# Edits to a minibinder against an Arsenophonus apicola DUF4145 protein

The binder covers a helical surface and neighboring loops on a DUF4145 domain-containing protein from Arsenophonus apicola, where nonpolar side chains lie among charged and polar ones. All structures and binding effects described here are computed, not measured.

Target sequence: MTLPTEDMPEDVKVNYLEAASIYKKSPRGAAVLLRLALQKLCKHLGGDGDNINDDLKKLADKDILSKTLVKVADTIRITGNNAIHPGIIDDRDVDDIAIKLFDFLNIIVRQAITEPKEIKSLYDSK

Starting binder, 63 residues: MKKIKDKEDKKYLKSFLKDLLKFYENGDINLPTFIEAQKDIAKTIFNVDDKEIEKIFKEVLKE

The predicted pose of the binder on its target:
């Protein structure tokens, strides 16, 4: 399981680490906590905090995130109304979604926070 | 709307709430996380309102 990247906001990191701590006991619980982390991260980046899919699209429209990343979130069921479906989804499917959510959060932080900071640092080191 | 509210969905919701309570009691998650997760699962996955989740949670505490 991937450690949270250093630039992850603290409230997002709390939910990330909580998800990591319960993941083996409840992959479904971990996925829910990671979904909360993603909502908070989107809000940090300028989203509304109401709908993850809408927030990701807004962030991509602002060039904060790539359009490809938004499509990935939908395709792998990280977002949408049925991201977790306890009555229908096999526990192994939820496990895969949770693992991908851990990676997805780190990718967003790198793309939206870490990389811009690194670029700014290069510019400032004149 | 139609993919909910049968007996199996309620059983899964109660099971999940029991797990969240245990995680909170064990210190694995904090109180804000416990409240937020409860609301998120109720609203976005089971499509139940705050009154319904409160009622179901009280049933969990009784058990």
């Amino acid at each position: 399981m991937t450690l949270p990247t250093e630039d992850m906001p603290e409230d997002v990191k709390v939910n990330y680490l909580e998800a990591a701590s319960i993941y083996k006991k409840s992959p479904r619980g971990a996925a829910v906590l990671l979904r909360l982390a993603l909502q908070k991260l989107c809000k940090h980046l300028g989203g509304d905090g109401d709908n993850i899919n809408d927030d990701l699209k807004k962030l991509a429209d602002k060039d904060i995130l790539s359009k490809t990343l938004v499509k990935v979130a939908d395709t792998i069921r990280i977002t949408g109304n049925n991201a977790i479906h306890p009555g229908i989804i096999d526990d192994r499917d939820v496990d895969d979604i949770a693992i991908k959510l851990f990676d997805f959060l780190n990718i967003i932080v790198r793309q939206a926070i870490t990389e811009p900071k690194e670029i700014k640092s290069l510019y400032d080191s004149k | 709307m139609k993919k909910i509210k049968d007996k199996e969905d309620k059983k899964y919701l109660k099971s999940f709430l029991k797990d969240l309570l245990k995680f909170y009691e064990n210190g694995d998650i904090n109180l804000p996380t416990f409240i937020e997760a409860q609301k998120d699962i109720a609203k976005t996955i089971f499509n139940v309102d705050d009154k319904e989740i409160e009622k179901i949670f009280k049933e969990v505490l009784k058990e």

Each variant is built on the best design so far and compared with it. Residues belong to the binder unless identified as the target's.

## F23→H, D28→H and I29→L

F23 in helix 1 rests against target I22, K25 and S26. In the following loop, D28 contacts target I22 and pairs with target K25, while I29 meets target E18. When these edits are introduced, predicted binding declines, and the starting design is retained. The variant cannot be placed reliably on the target, so contacts cannot identify the edit responsible.

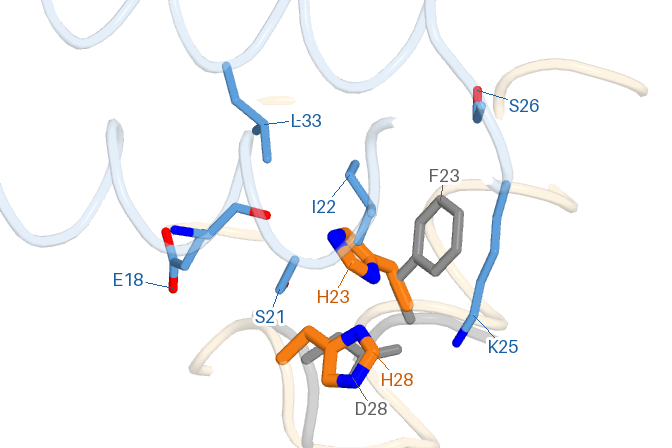
D28→H and F23→H are overlaid on the earlier pose near target I22, K25 and S26, with old side chains gray, new ones orange and target residues blue. Each close-up shows one of several predicted models, with close polar atoms joined by dashes; only those that persist from model to model count as bonds in the text.

## D40→V

D40 in helix 2 forms a salt bridge with target R35 and touches target L36. The edit is predicted to be strongly affinity-enhancing and is carried forward. V40 lies against target V32 and L36, while T44 loses its hydrogen bond to target R35. Covering this nonpolar patch with valine probably outweighs both lost polar interactions.

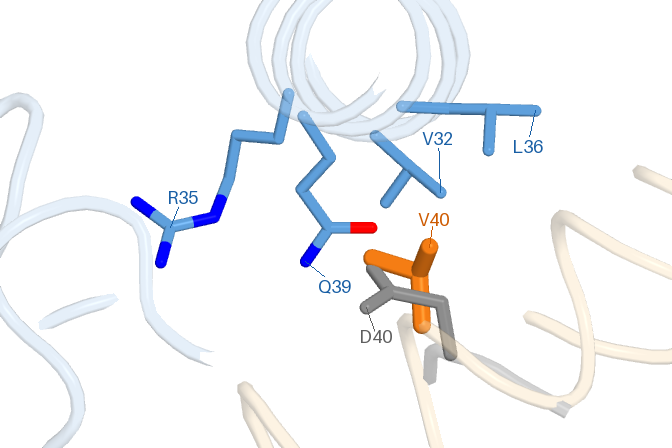
D40→V is shown with target V32, R35, L36 and Q39.

## A37→V and F46→S

In helix 2, A37 grazes target V32, L33 and L36, and F46 currently has no stable target contact. After these edits, the binder shows a loss in predicted affinity, and neither is kept. V37 contacts target V32, S46 grazes target H85 and T44 reaches target I84. However, S15 and D19 lose their polar bonds to target R28, a plausible cost that cannot be assigned to either edit alone.

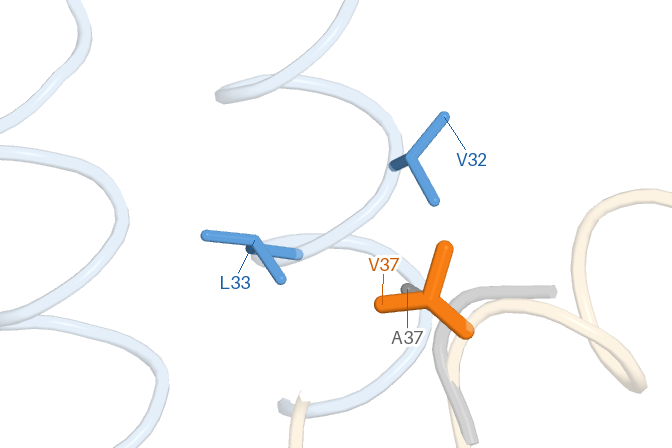
A37→V is shown with target V32 and L33.

## F16→G

F16 in helix 1 lies against target R28 and V32. Versus the best design so far, the glycine variant is predicted to bind worse and is dropped. G16 makes no lasting contact, and Y12 and S15 lose interactions with target R28, as does T33 with target L33. Removing the ring likely leaves a gap, and glycine may also loosen the helix.

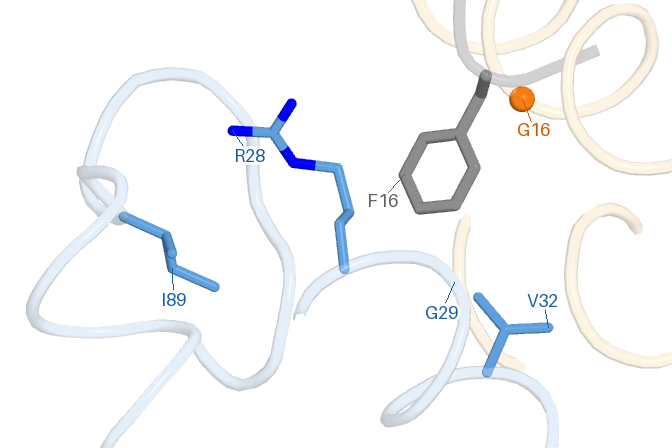
F16→G is shown with target R28, G29 and V32.

## F23→V, A37→M and T44→I

F23 covers target I22, K25 and S26. In helix 2, A37 only skims target V32, L33 and L36, as T44 does target R35, Q39, N81 and N82. The edits render the binder less potent in predicted binding and are discarded. M37 contacts target G29, V32 and L33, I44 meets target N81, and V23 retains only target I22. The added packing may not compensate for I29 and N30 releasing target E18 and T33 losing its hydrogen bond to target N15.

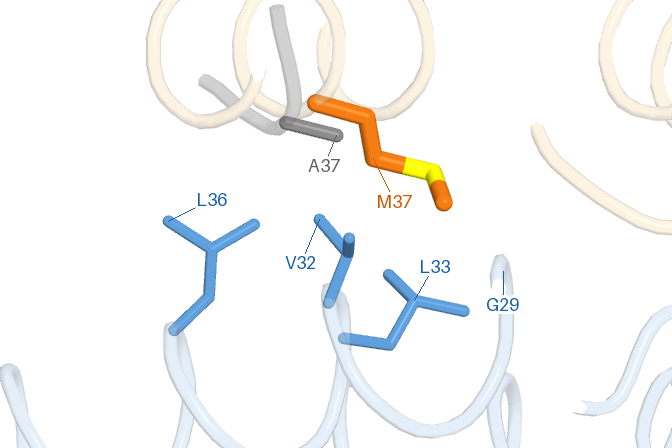
A37→M is shown with target G29, V32, L33 and L36.

## F23→A

This edit removes the ring that rests on target I22, K25 and S26. Predicted affinity is essentially unaltered, and F23 stays. A23 only brushes target I22, while D19 gains packing and a hydrogen bond with target S26. Either the ring contributes little or the new contact offsets its loss.

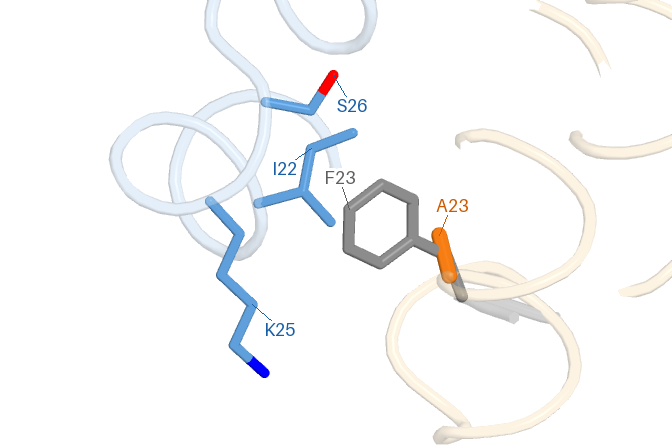
F23→A is shown with target I22, K25 and S26.

## I41→Y and N47→R

I41 in helix 2 touches target V32, whereas loop residue N47 has no consistent target partner. When both edits are introduced, predicted binding holds roughly steady, and neither is adopted. Y41 spans target R28 and V32, and R47 remains unengaged. T44 and I45 gain contacts with target N81 and H85, respectively, perhaps balancing those that Y12 and S15 lose with target R28.

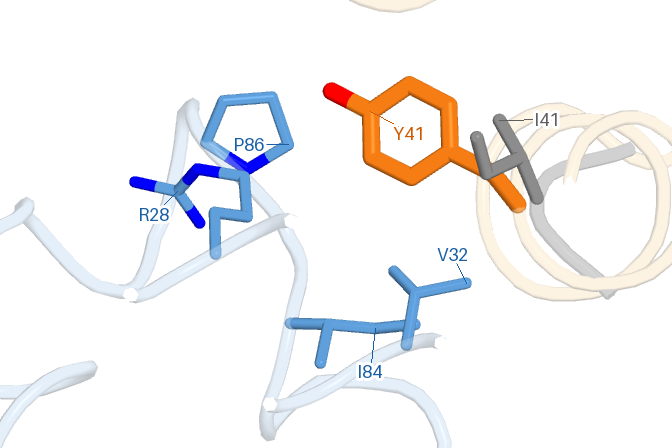
I41→Y is shown with target R28, V32, I84 and P86.

## F23→R, I29→W and T33→V

F23 contacts target I22, K25 and S26, and I29 contacts target E18. T33 in helix 2 hydrogen-bonds to target N15 and E18 and also touches target L33. The combination is predicted to be strongly affinity-reducing and is rejected. No dependable bound arrangement emerges. Valine lacks threonine's hydroxyl, arginine brings positive charge near target K25, and tryptophan adds bulk, so any of the three could contribute.

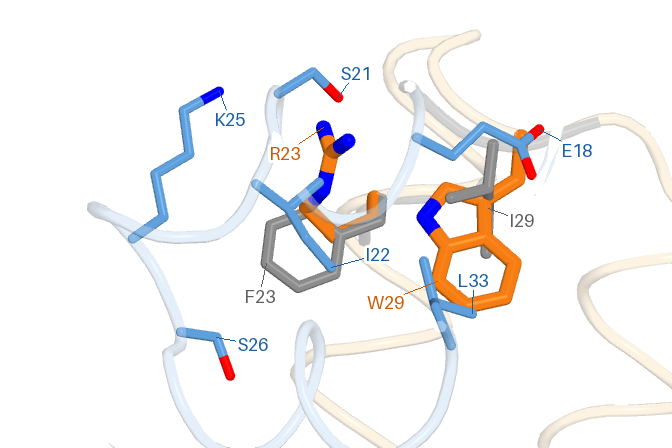
F23→R and I29→W are overlaid on the earlier pose near target E18, I22 and K25.

## D28→V and T33→V

D28 touches target I22 and forms a salt bridge with target K25, while T33 hydrogen-bonds to target N15 and E18. After these edits, the binder shows a large loss in predicted affinity, and both are dropped. Its position on the target is uncertain. Two sharply weakened variants now share T33→V, which suggests that the hydroxyl matters, although neither isolates that edit.

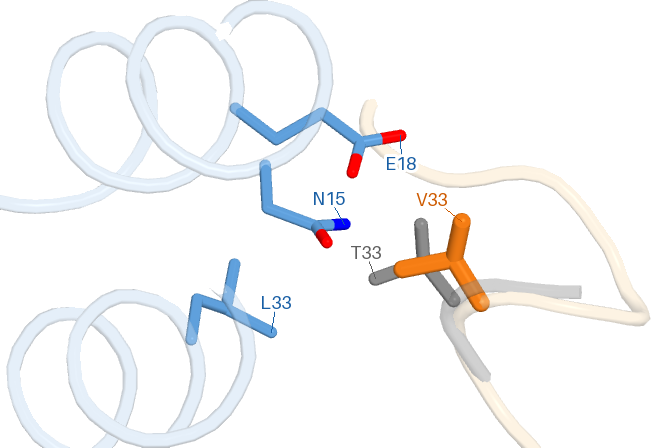
T33→V is overlaid on the earlier pose near target N15, E18 and L33.

## N30→D and I45→T

Loop residue N30 makes a backbone hydrogen bond to target E18, and I45 in helix 2 rests on target I84. Versus the best design so far, this variant is predicted to bind far worse and is set aside. Without a reliable complex, explanations are tentative: aspartate may repel target E18, and threonine offers target I84 less nonpolar surface.

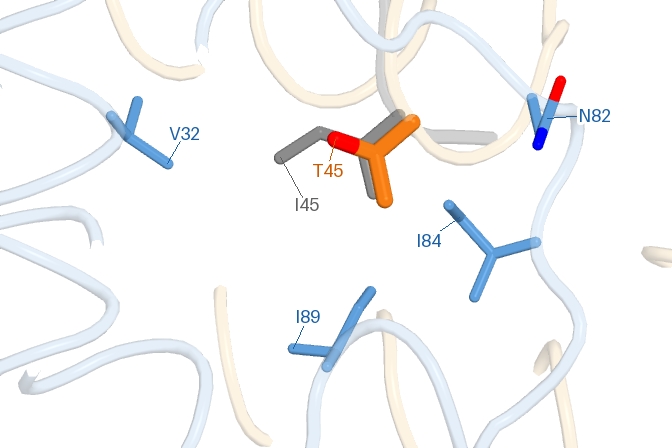
I45→T is overlaid on the earlier pose near target V32, N82, I84 and I89.

## F16→Y

This edit adds a hydroxyl to the ring lying against target R28 and V32. It renders the binder more potent in predicted binding and is carried forward. Y16 keeps both partners, while Y12 loses contact with target R28 and T33 with target L33. These contacts do not explain the gain, though a hydroxyl may suit the nearby target loop.

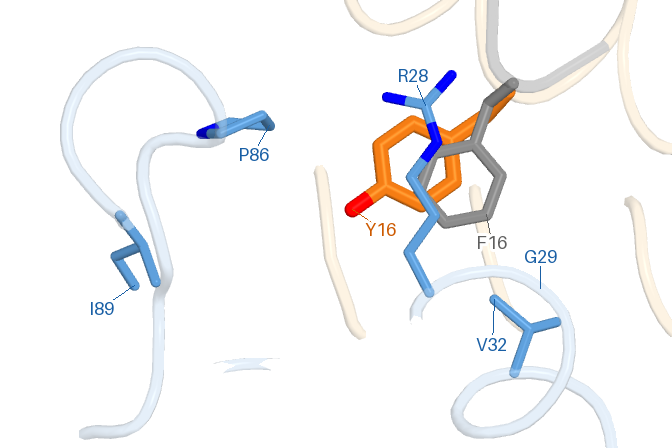
F16→Y is shown with target R28, V32, P86 and I89.

## Y12→E and N30→T

Y12 in helix 1 lies on target P86 and G87, and the N30 backbone bonds to target E18. Predicted affinity is improved, and both edits are kept. E12 forms a salt bridge with target R28 and still touches target G87, while T30 preserves the backbone bond. The new charge pair is a plausible cause, but the edits are not tested separately.

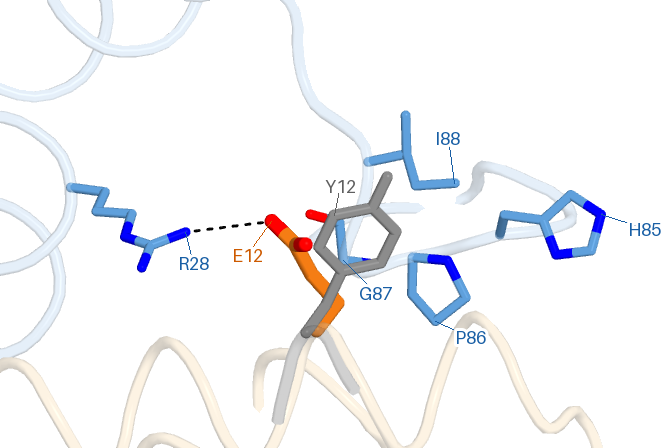
Y12→E is shown with target R28, P86 and G87.

## Y16→W and F23→V

Y16 contacts target R28 and V32, and F23 contacts target I22, K25 and S26. When these edits are introduced, modelled binding declines, and neither is retained. W16 keeps its partners and adds packing and a hydrogen bond to the backbone of target G87, while V23 touches only target I22. Hydrogen bonds disappear between the S15 backbone and target R28, the T30 backbone and target E18, and T33 and target N15. The pair may shift how the binder sits.

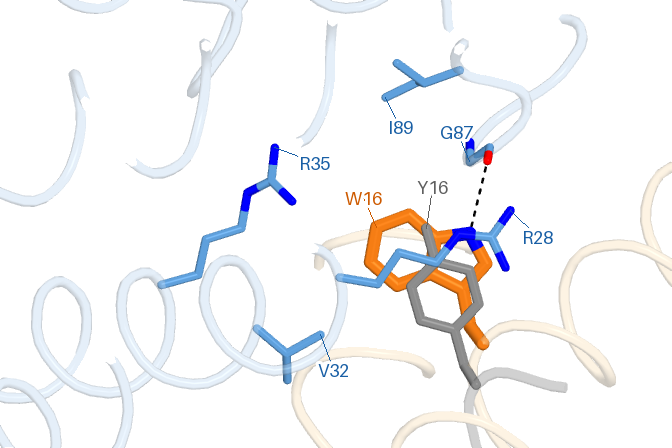
Y16→W is shown with target R28, V32 and G87.

## D28→L

D28 touches target I22 and pairs with target K25. After the edit, the binder shows approximate parity in predicted affinity with the best design so far, which keeps D28. L28 maintains contact with target I22 without the salt bridge. That bridge therefore seems dispensable, adding to the suspicion that T33→V drives the loss seen alongside D28→V.

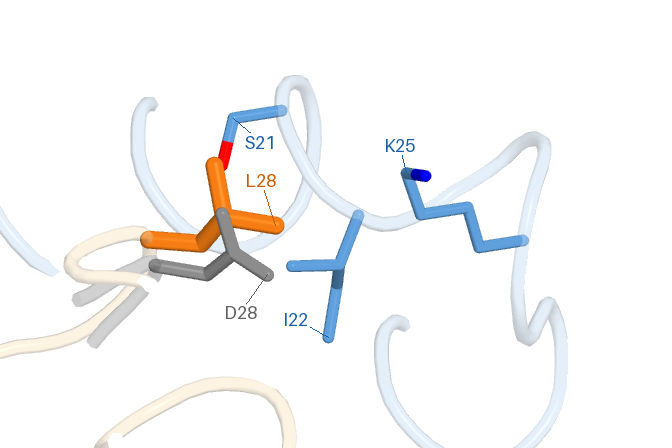
D28→L is shown with target S21, I22 and K25.

## V40→E

V40 sits against target V32 and L36. Versus the best design so far, the glutamate variant is predicted to bind far worse, so valine stays. No trustworthy placement is found. Both acidic residues tried here fare much worse than valine, suggesting that charge on this nonpolar patch is costly despite nearby target R35.

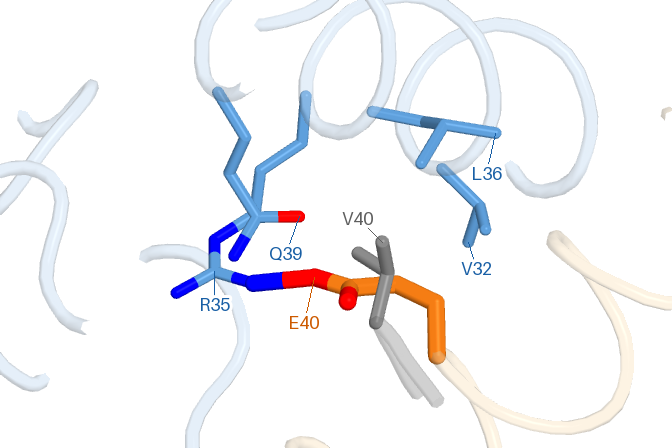
V40→E is shown with target V32, R35, L36 and Q39.

## E25→K, P32→K and F34→L

E25 in helix 1 and P32 and F34 in helix 2 all lack persistent target contacts. The edits render the binder more potent in predicted binding and are adopted. K25 and L34 remain unengaged, and K32 lies near target K40, a like charge. The contacts do not account for the gain, which might arise within the binder itself.

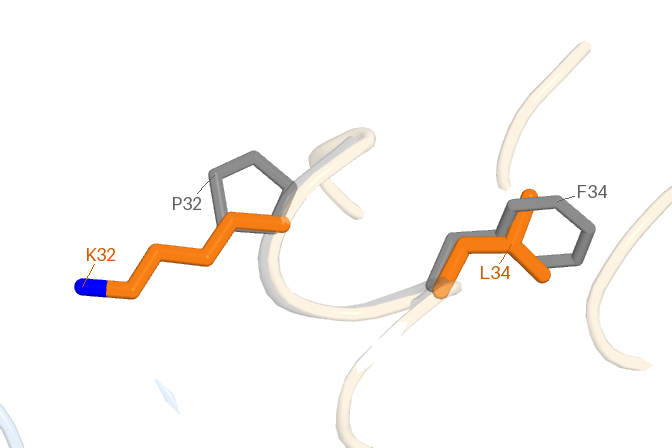
P32→K and F34→L are shown with no target residue close enough to draw.

## The final design and what the target favors

The best design overall carries Y12→E, F16→Y, E25→K, N30→T, P32→K, F34→L and D40→V. It is predicted to bind far better than the start, and its interface is modelled with confidence.

Final sequence: MKKIKDKEDKKELKSYLKDLLKFYKNGDITLKTLIEAQKVIAKTIFNVDDKEIEKIFKEVLKE

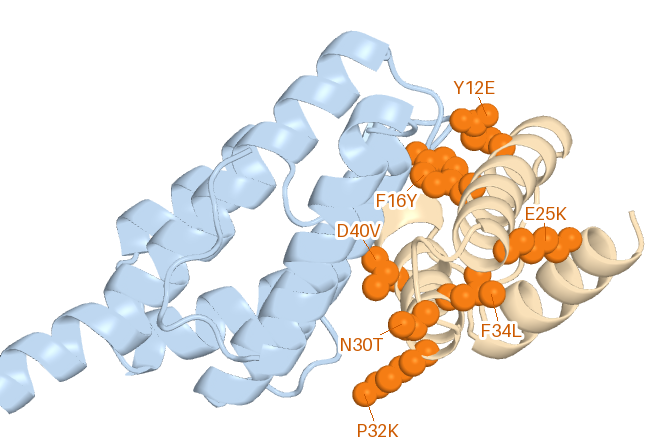
The whole final complex is shown with the target pale blue, the binder pale orange and side chains that differ from the start as orange spheres.

The predictions favor a nonpolar center, with valine at binder position 40 covering target V32 and L36 and I41 beside it. Position 16 favors an aromatic ring against target R28 and V32, with tyrosine preferred to phenylalanine. In the final model, Y16 also hydrogen-bonds to the backbone of target G87.

Around this center, the predictions favor two polar anchors. E12, S15 and D19 engage target R28, while T33 bonds to target N15 and E18, supported by the backbone of residue 30. Positions 23 and 28 appear more tolerant, accepting alanine and leucine, respectively, as single edits.

The clearest things to avoid are an acidic side chain at position 40 and glycine at position 16. Combinations containing T33→V, or N30→D with I45→T, are also strongly disfavored. Extra packing brings no predicted gain in the variants where either polar anchor loses bonds.